# Minibinder replacements against the tRNA-binding domain of a methionine–tRNA ligase

The target was the tRNA-binding domain of methionine–tRNA ligase from Methanopyrus kandleri.

Target sequence: EFNRLDLRVGKIKEAERVEGSDRLIKLRIDIGDRTVTAVAGLYPTYEPEELVGRKVVVLANIQPKEMFGVRSEAMILAVGDEPALLTIDESKREVEPGERIR

Starting binder: SEREARIEALMKRLQELADQLSEEFESGDPDPERVERLYQEMADVAKELIALGAGLEVLAQIQHYAQIFGPKEKGYDFDKVAEEVIAAYPAAQ

Modelled complex:
């Protein structure tokens, strides 16, 4: 069952607010073998500028959803209504985009 | 199989309901009664998917929608849909 979830490390390459929405940020995320688009209600908790370069946890094999003319094809994992993004503890080693979550 | 075909149809219906919800919020003036009806219909579709054995897939999709749709404004909280779906997941599963 869990094997059907494509959970990976992603690195945010681009982030911008979505026109027409007060909360949504469009993300372009490098997941190793490709770059995917995710849309999430991270504003105003995060400004787009602070997201670029972050390593995050991405679920890459979900049904895409379009909103405000932007197609979200991946989910970025966060905690709570004032979202806190999951991140990777790299104190012991650096991880690369595309590495699988176990 | 017939079960797999039904699961596929219900996942498509869930997407169609999510698209209607998007249209309401994109309008700038969502109708509270329509939003609530869409929430109820999405929860019902998800429960049927759970009963058909597609619980993991539907839960992942519901959480994607929660990331996009909620929280937005007072009175509109997609997380209640996610909570209702999780609560309906049978303990025997």
């Amino acid at each position: 069952e869990f094997n059907r979830l494509d959970l990976r490390v992603g690195k945010i390459k681009e982030a911008e607010r979505v026109e027409g929405s007060d909360r949504l940020i469009k993300l372009r995320i490098d997941i190793g073998d490709r770059t995917v688009t995710a849309v999430a209600g991270l504003y105003p908790t995060y400004e787009p500028e602070e997201l670029v370069g972050r390593k995050v946890v991405v679920l890459a094999n979900i049904q895409p959803k379009e909103m405000f003319g932007v197609r979200s094809e991946a989910m970025i994992l966060a905690v709570g209504d004032e979202p806190a993004l999951l991140t990777i503890d790299e104190s012991k080693r650096e991880v690369e985009p595309g590495e699988r979550i176990r | 199989s017939e079960r797999e075909a039904r699961i596929e149809a219900l996942m498509k219906r869930l997407q169609e309901l999510a698209d209607q919800l998007s249209e309401e919020f994109e309008s700038g003036d969502p109708d509270p009664e329509r939003v609530e009806r869409l929430y109820q219909e999405m929860a019902d579709v998800a429960k049927e998917l759970i009963a058909l054995g597609a619980g993991l897939e539907v839960l992942a999709q519901i959480q994607h929608y929660a990331q996009i749709f909620g929280p937005k404004e007072k009175g509109y909280d997609f997380d209640k849909v996610a909570e209702e779906v999780i609560a309906a997941y049978p303990a025997a599963q």

Binding was never measured; every structure and outcome here is a computed prediction.

## D19E and F25W

The first candidate altered the binder's first helix, where D19 formed a salt bridge with target K65 and F25 lay against target M67. The model suggested that D19E with F25W left affinity about where it was.

Both new residues kept those contacts, plausibly because one remained acidic and the other aromatic. The starting binder remained the template, the design on which further replacements were made.

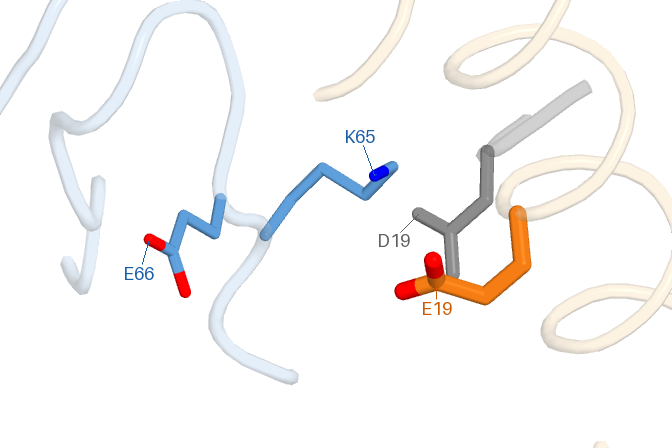
D19E beside target K65 and E66, with the old side chain gray, the new one orange and target residues blue. The close-ups each come from a single predicted structure, whose polar contacts are dashed; some don't hold up in repeat predictions, and the text doesn't count them.

## E26L and G70E

Binder E26 touched target F68 and hydrogen-bonded to its backbone, while G70, in a loop, grazed target R23. Swapping in E26L and G70E was predicted to give a roughly equal binder, and the template stayed.

The candidate could not be placed reliably, so its contacts offered no explanation.

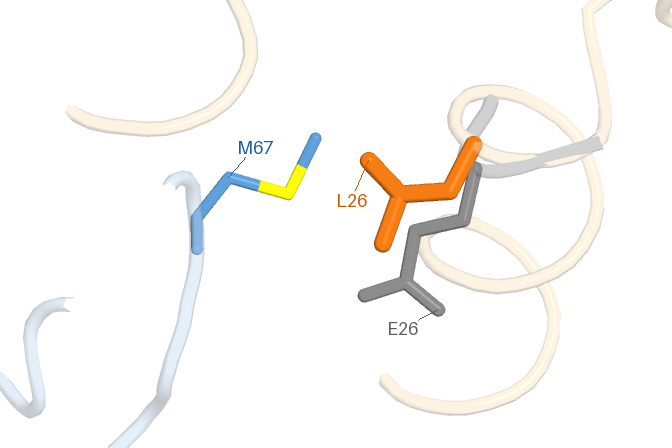
E26L near target M67, with the old binder laid onto the new pose.

## Q15H and H64L

Binder Q15 hydrogen-bonded to target Q63 and the P64 backbone. H64, in the binder's third helix, sat among target I62, S72 and M75, hydrogen-bonding to S72. With Q15H and H64L, predicted binding was looser than the template's.

The pose was uncertain. Leucine's side chain cannot hydrogen-bond to S72, a possible cost, though Q15H may also have contributed.

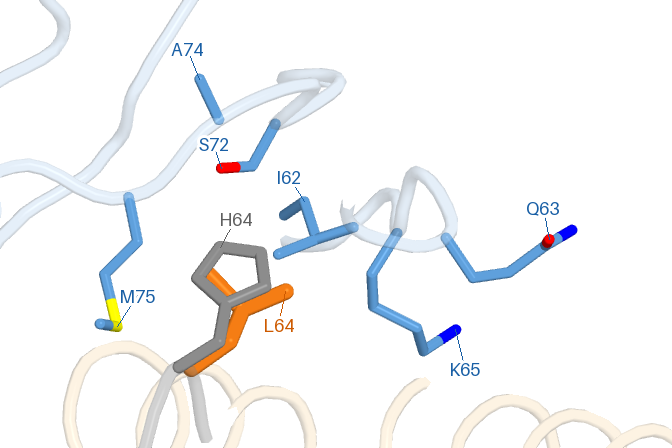
H64L among target I62, Q63, K65, S72, A74 and M75.

## Q61S and G70Y

Binder Q61, in the third helix, hydrogen-bonded to the backbone of target Q63, and binder G70 scarcely reached target R23. With Q61S and G70Y, affinity was expected to fall slightly.

No dependable pose emerged, although serine may have been too short to preserve the bond. Neither replacement was kept.

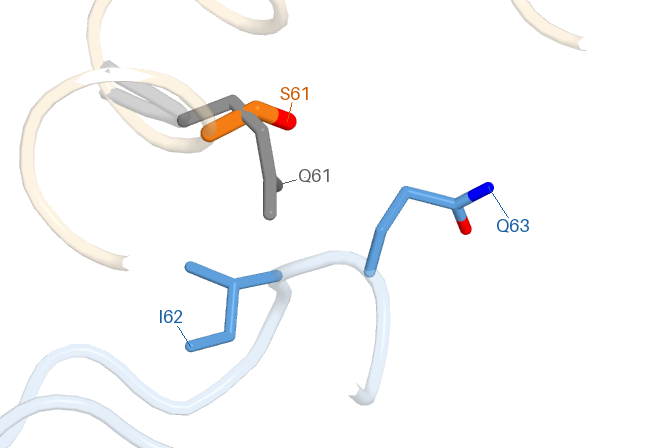
Q61S beside target I62 and Q63.

## S22V, E57Q and G70L

Binder S22 hydrogen-bonded to target K65, E57 paired with target R4, and G70 brushed target R23. Once S22V, E57Q and G70L were in the sequence, computed affinity was essentially unchanged.

The valine met target M67, the glutamine bonded to the target's N61 backbone, and the leucine rested on target R23 and L24. These gains may have offset the lost polar contacts. The template stood.

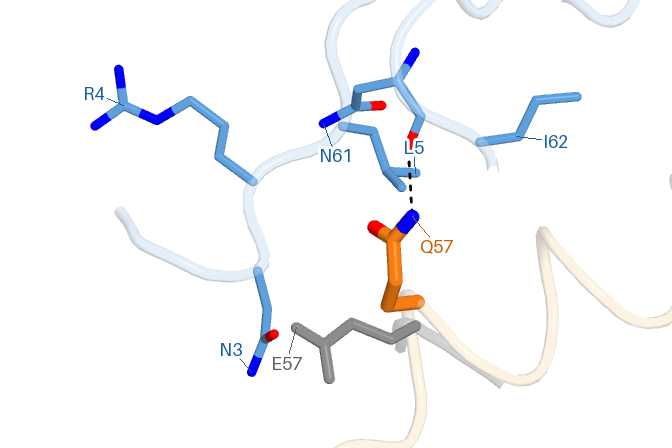
E57Q with target N3, R4, L5, N61 and I62.

## D19W and F25L

This candidate replaced binder D19, the charge partner of target K65, and F25, which touched target M67. Against the template, D19W with F25L was predicted to be weaker.

Its placement was unreliable. Since glutamate had been tolerated at position 19, losing the negative charge was a plausible cause, though F25L was not tested separately.

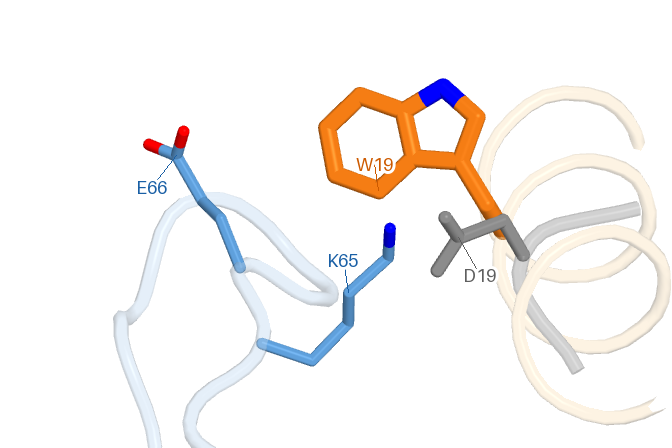
D19W beside target K65 and E66.

## A18S and E41Q

Binder A18, in the first helix, rested against target K65, while E41, in the second, had no consistent target contact. The model suggested that A18S with E41Q raised affinity.

The serine kept the packing, and the residue now hydrogen-bonded to K65 through both side chain and backbone. A small hydroxyl group probably suited the lysine, although E41Q, still without a steady contact, could have helped indirectly. Both replacements entered the template.

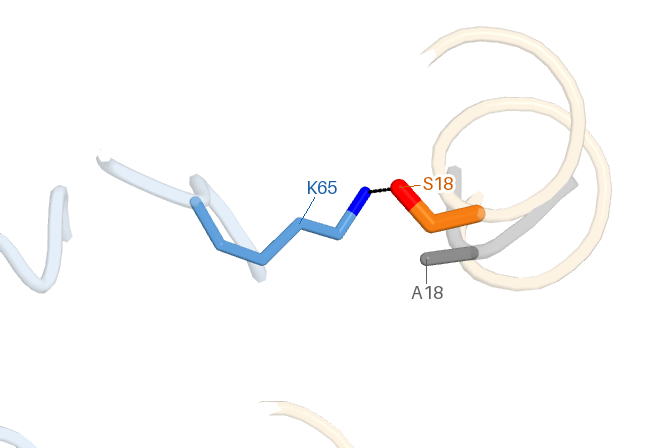
A18S beside target K65.

## Q63I and H64Q

Binder Q63 lay against target M75, and its neighbour H64 occupied the target's I62, S72 and M75 patch. Swapping in Q63I and H64Q gave a much weaker binder in the prediction.

No trustworthy pose was found. Glutamine may have been a poor substitute for the flat histidine ring, but the two effects could not be separated.

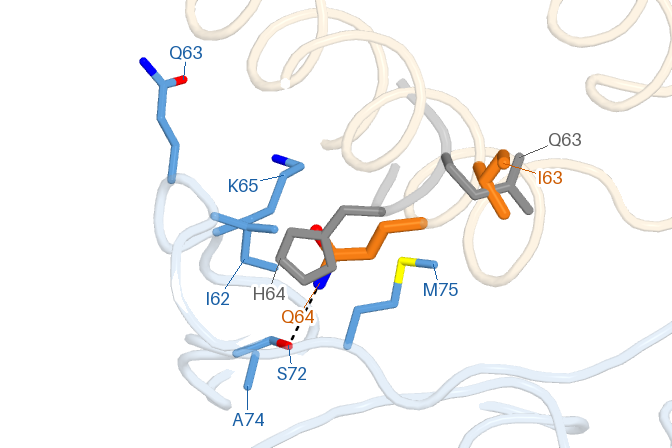
H64Q and Q63I with target I62, Q63, K65, S72, A74 and M75.

## M11Q and E26I

In the binder's first helix, M11 grazed target Q63 and E26 hydrogen-bonded to the target's F68 backbone. The candidate with M11Q and E26I was modelled as binding far more loosely than the template.

Its geometry was unresolved. Isoleucine cannot make glutamate's hydrogen bond, but neither can the leucine tolerated earlier, so that loss alone seemed an insufficient explanation.

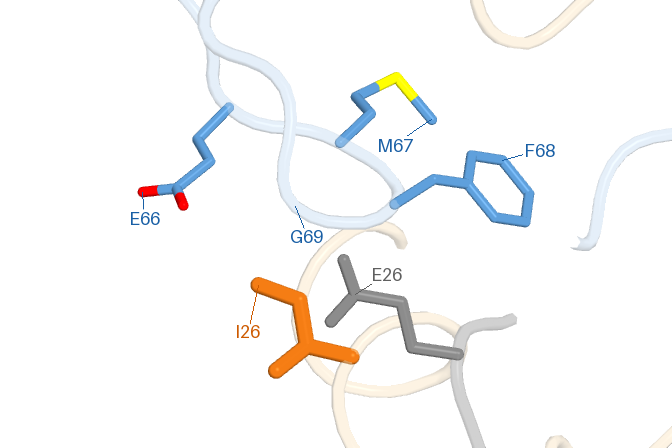
E26I near target E66, M67, F68 and G69.

## M11F and E57F

Binder M11 made only glancing contact with target Q63, and E57, early in the third helix, touched target F2 in this template. With M11F and E57F, affinity was expected to rise.

Binder F57 spread across target N3, R4 and L5, while F11 still only grazed target Q63. A broad ring covering the target's N-terminal loop was the likelier contributor, though not an isolated one. Both were carried forward.

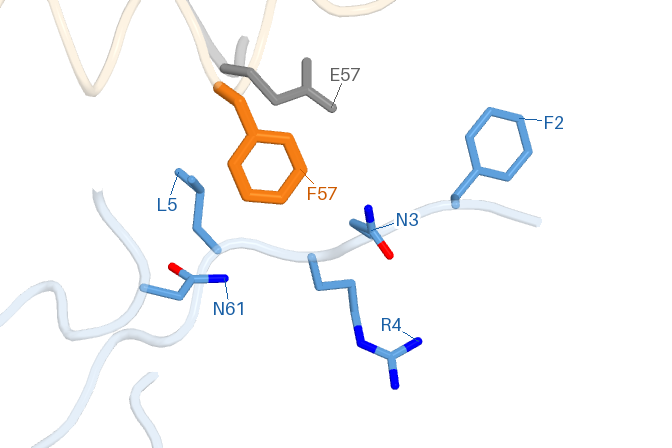
E57F with target F2, N3, R4, L5 and N61.

## Y39E, V58A and D79N

Binder Y39 and V58 had no lasting target contacts, whereas D79, in the fourth helix, sat near the similarly negative target D81. Once Y39E, V58A and D79N were in place, predicted affinity was higher.

Binder N79 hydrogen-bonded to D81, and the other two positions still lacked steady contacts. Exchanging repulsion for a hydrogen bond offered a reasonable explanation, but the gain belonged to all three, which joined the template together.

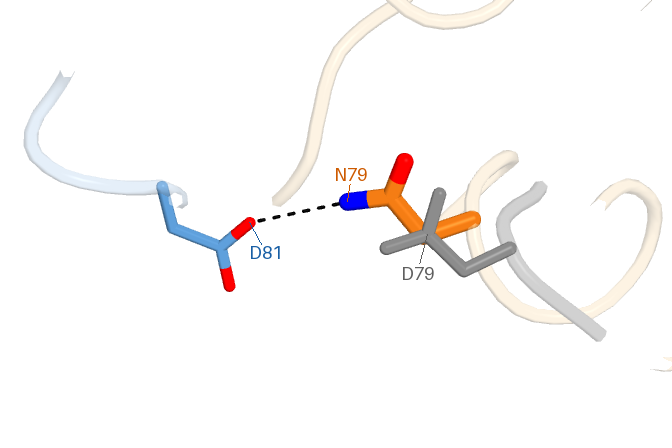
D79N beside target D81.

## Q61Y and P71Y

Binder Q61 bonded to the target's Q63 backbone, and the loop residue P71 leaned on target D81. Compared with the template, Q61Y with P71Y was computed to be far weaker.

The pose was too doubtful to interpret. Tyrosine might have crowded position 61, or removing proline might have loosened the loop.

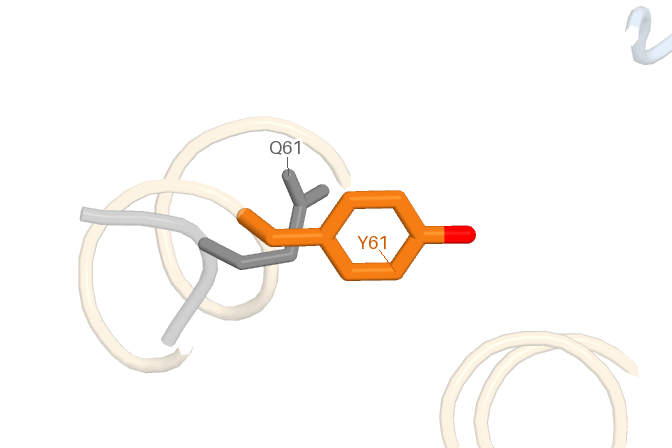
Q61Y with the old binder laid onto the new pose and no target residue close enough to draw.

## H64Q, I68F and F69Y

Binder H64 hydrogen-bonded to target S72, while I68 and F69 closed the third helix against target K65 and M67. The model suggested that H64Q, I68F and F69Y left affinity far lower.

The glutamine lost target S72, and the tyrosine lost target K65 and a backbone bond to R23, although the new phenylalanine reached target V39. Every candidate lacking H64 had fared worse, hinting that its ring and hydrogen bond mattered.

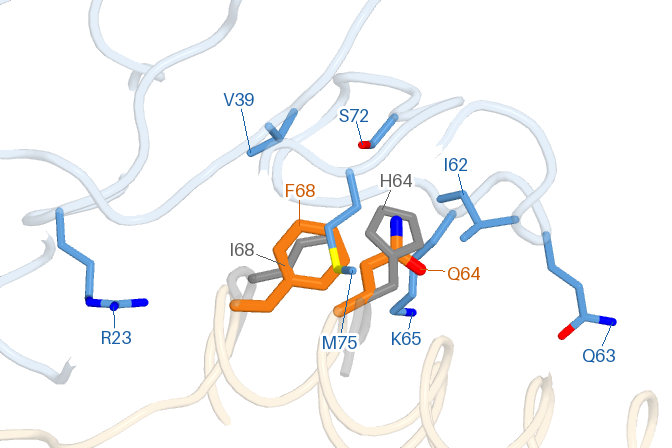
I68F and H64Q with target R23, V39, I62, Q63, K65, S72 and M75.

## S18A, F57R and I68L

Binder S18 hydrogen-bonded to target K65, F57 covered target F2 through L5 and N61, and I68 touched target K65 and M67. Swapping in S18A, F57R and I68L was predicted to weaken binding.

The alanine lost the bonds to K65, and the leucine traded target M67 for V39. The arginine bonded to the target backbone at F2 and N61 but left R4 and L5. The new polar contacts apparently did not repay the losses.

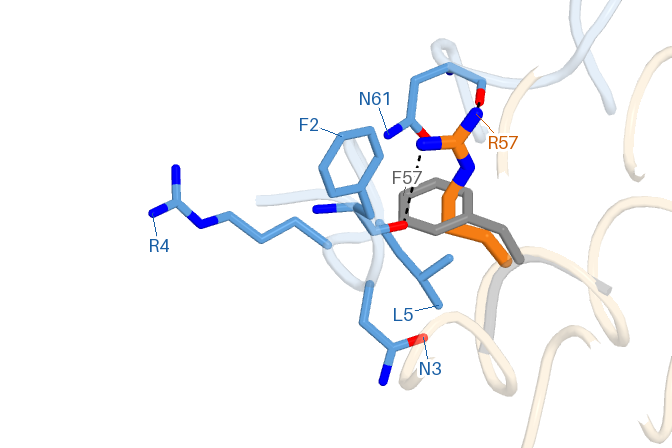
F57R with target F2, N3, R4, L5 and N61.

## A60M, Q67F and N79R

Binder A60 skimmed target L5, L59, I62 and M75. Binder Q67 touched M75 and bonded to the target backbone at G41 and I76, and N79 bonded to target D81. With A60M, Q67F and N79R, affinity was expected to fall.

The methionine met L59, the phenylalanine packed widely, and the arginine formed a salt bridge with D81. These favorable-looking contacts did not explain the decline, though the lost bond to I76 might have contributed.

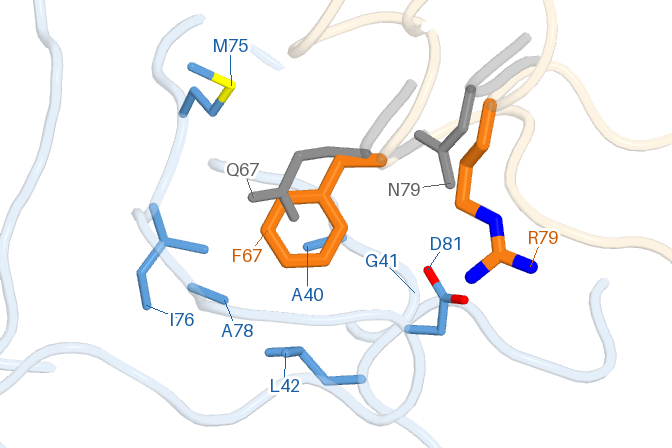
Q67F and N79R with target A40, G41, L42, M75, I76, A78 and D81.

## Y65A and Q67W

Binder Y65 lay against target K65, and Q67 held the target backbone at G41 and I76. Once Y65A and Q67W were introduced, modelled affinity was much lower.

The tryptophan packed broadly and bonded to I76, but no longer to G41. The alanine lost target K65, and binder S18 and D19 each lost a polar link to it. Disturbance around that lysine, excess bulk at position 67, or both could have been responsible.

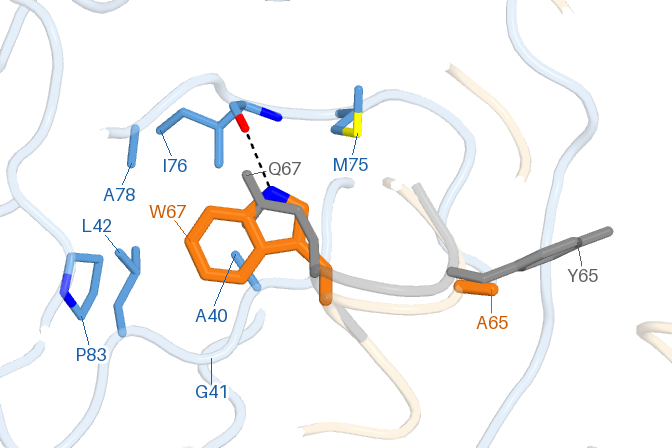
Q67W and Y65A with target A40, G41, L42, M75, I76, A78 and P83.

## S22V, F57S and E73T

Binder S22 hydrogen-bonded to target K65, F57 covered the target's N-terminal loop, and E73 just reached target R23. With S22V, F57S and E73T, predicted binding was far weaker than the template's.

The valine touched K65 without bonding, and the threonine had no steady contact. The new serine bonded to the backbone of target E1 and F2 but gave up most of the ring's packing. Because S22V had been tolerated in another combination, F57S seemed the likelier cause.

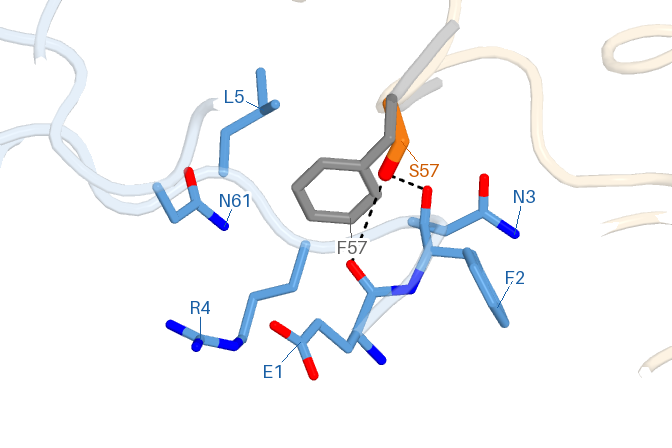
F57S with target E1, F2, N3, R4, L5 and N61.

## S18W and D19N

Binder S18 and D19 both engaged target K65, through hydrogen bonds and a salt bridge respectively. The model suggested that S18W with D19N lowered affinity greatly.

No reliable pose resulted. Tryptophan was probably too large for a site that had accommodated alanine and serine, and asparagine removed the charge facing the lysine.

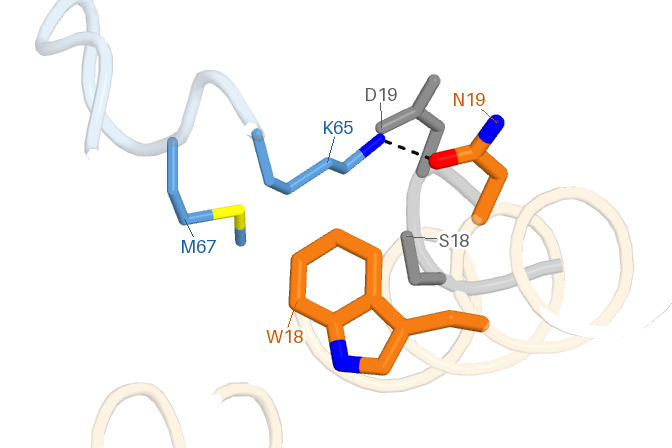
S18W and D19N beside target K65 and M67.

## The resulting design

The best design was the template carrying M11F, A18S, Y39E, E41Q, E57F, V58A and D79N. It was predicted to bind far better than the starting binder, with moderate confidence in its interface.

Final sequence: SEREARIEALFKRLQELSDQLSEEFESGDPDPERVERLEQQMADVAKELIALGAGLFALAQIQHYAQIFGPKEKGYDFNKVAEEVIAAYPAAQ

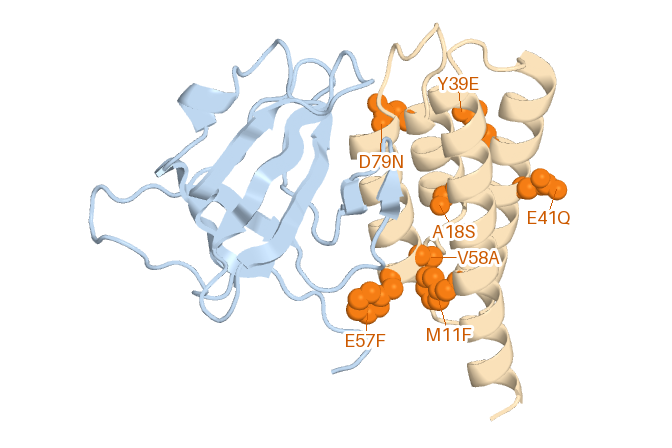
The final complex, with the target pale blue, the binder pale orange and side chains that differ from the start as orange spheres.

## What the predictions favored

Replacements always came in groups, so preferences at single positions remained inferences. Around target K65, the predictions favored a small hydrogen-bonding residue at binder position 18 and an acid at 19, with binder Y65, I68 and F69 packing along the target's K65 and M67 strand.

Elsewhere on the binder's third helix, they favored an aromatic ring at 57 over the target's N-terminal loop, histidine at 64 against target I62, S72 and M75, and glutamines at 61 and 67 to bond with the target backbone. Opposite target D81, a neutral amide at binder position 79 appeared preferable to an acid.

The changes to avoid were large aromatics at binder positions 18, 19, 61 and 67, replacing H64, and stripping the rings from 57 or 65. Added contacts did not reliably improve predicted binding when existing hydrogen bonds were lost along the way.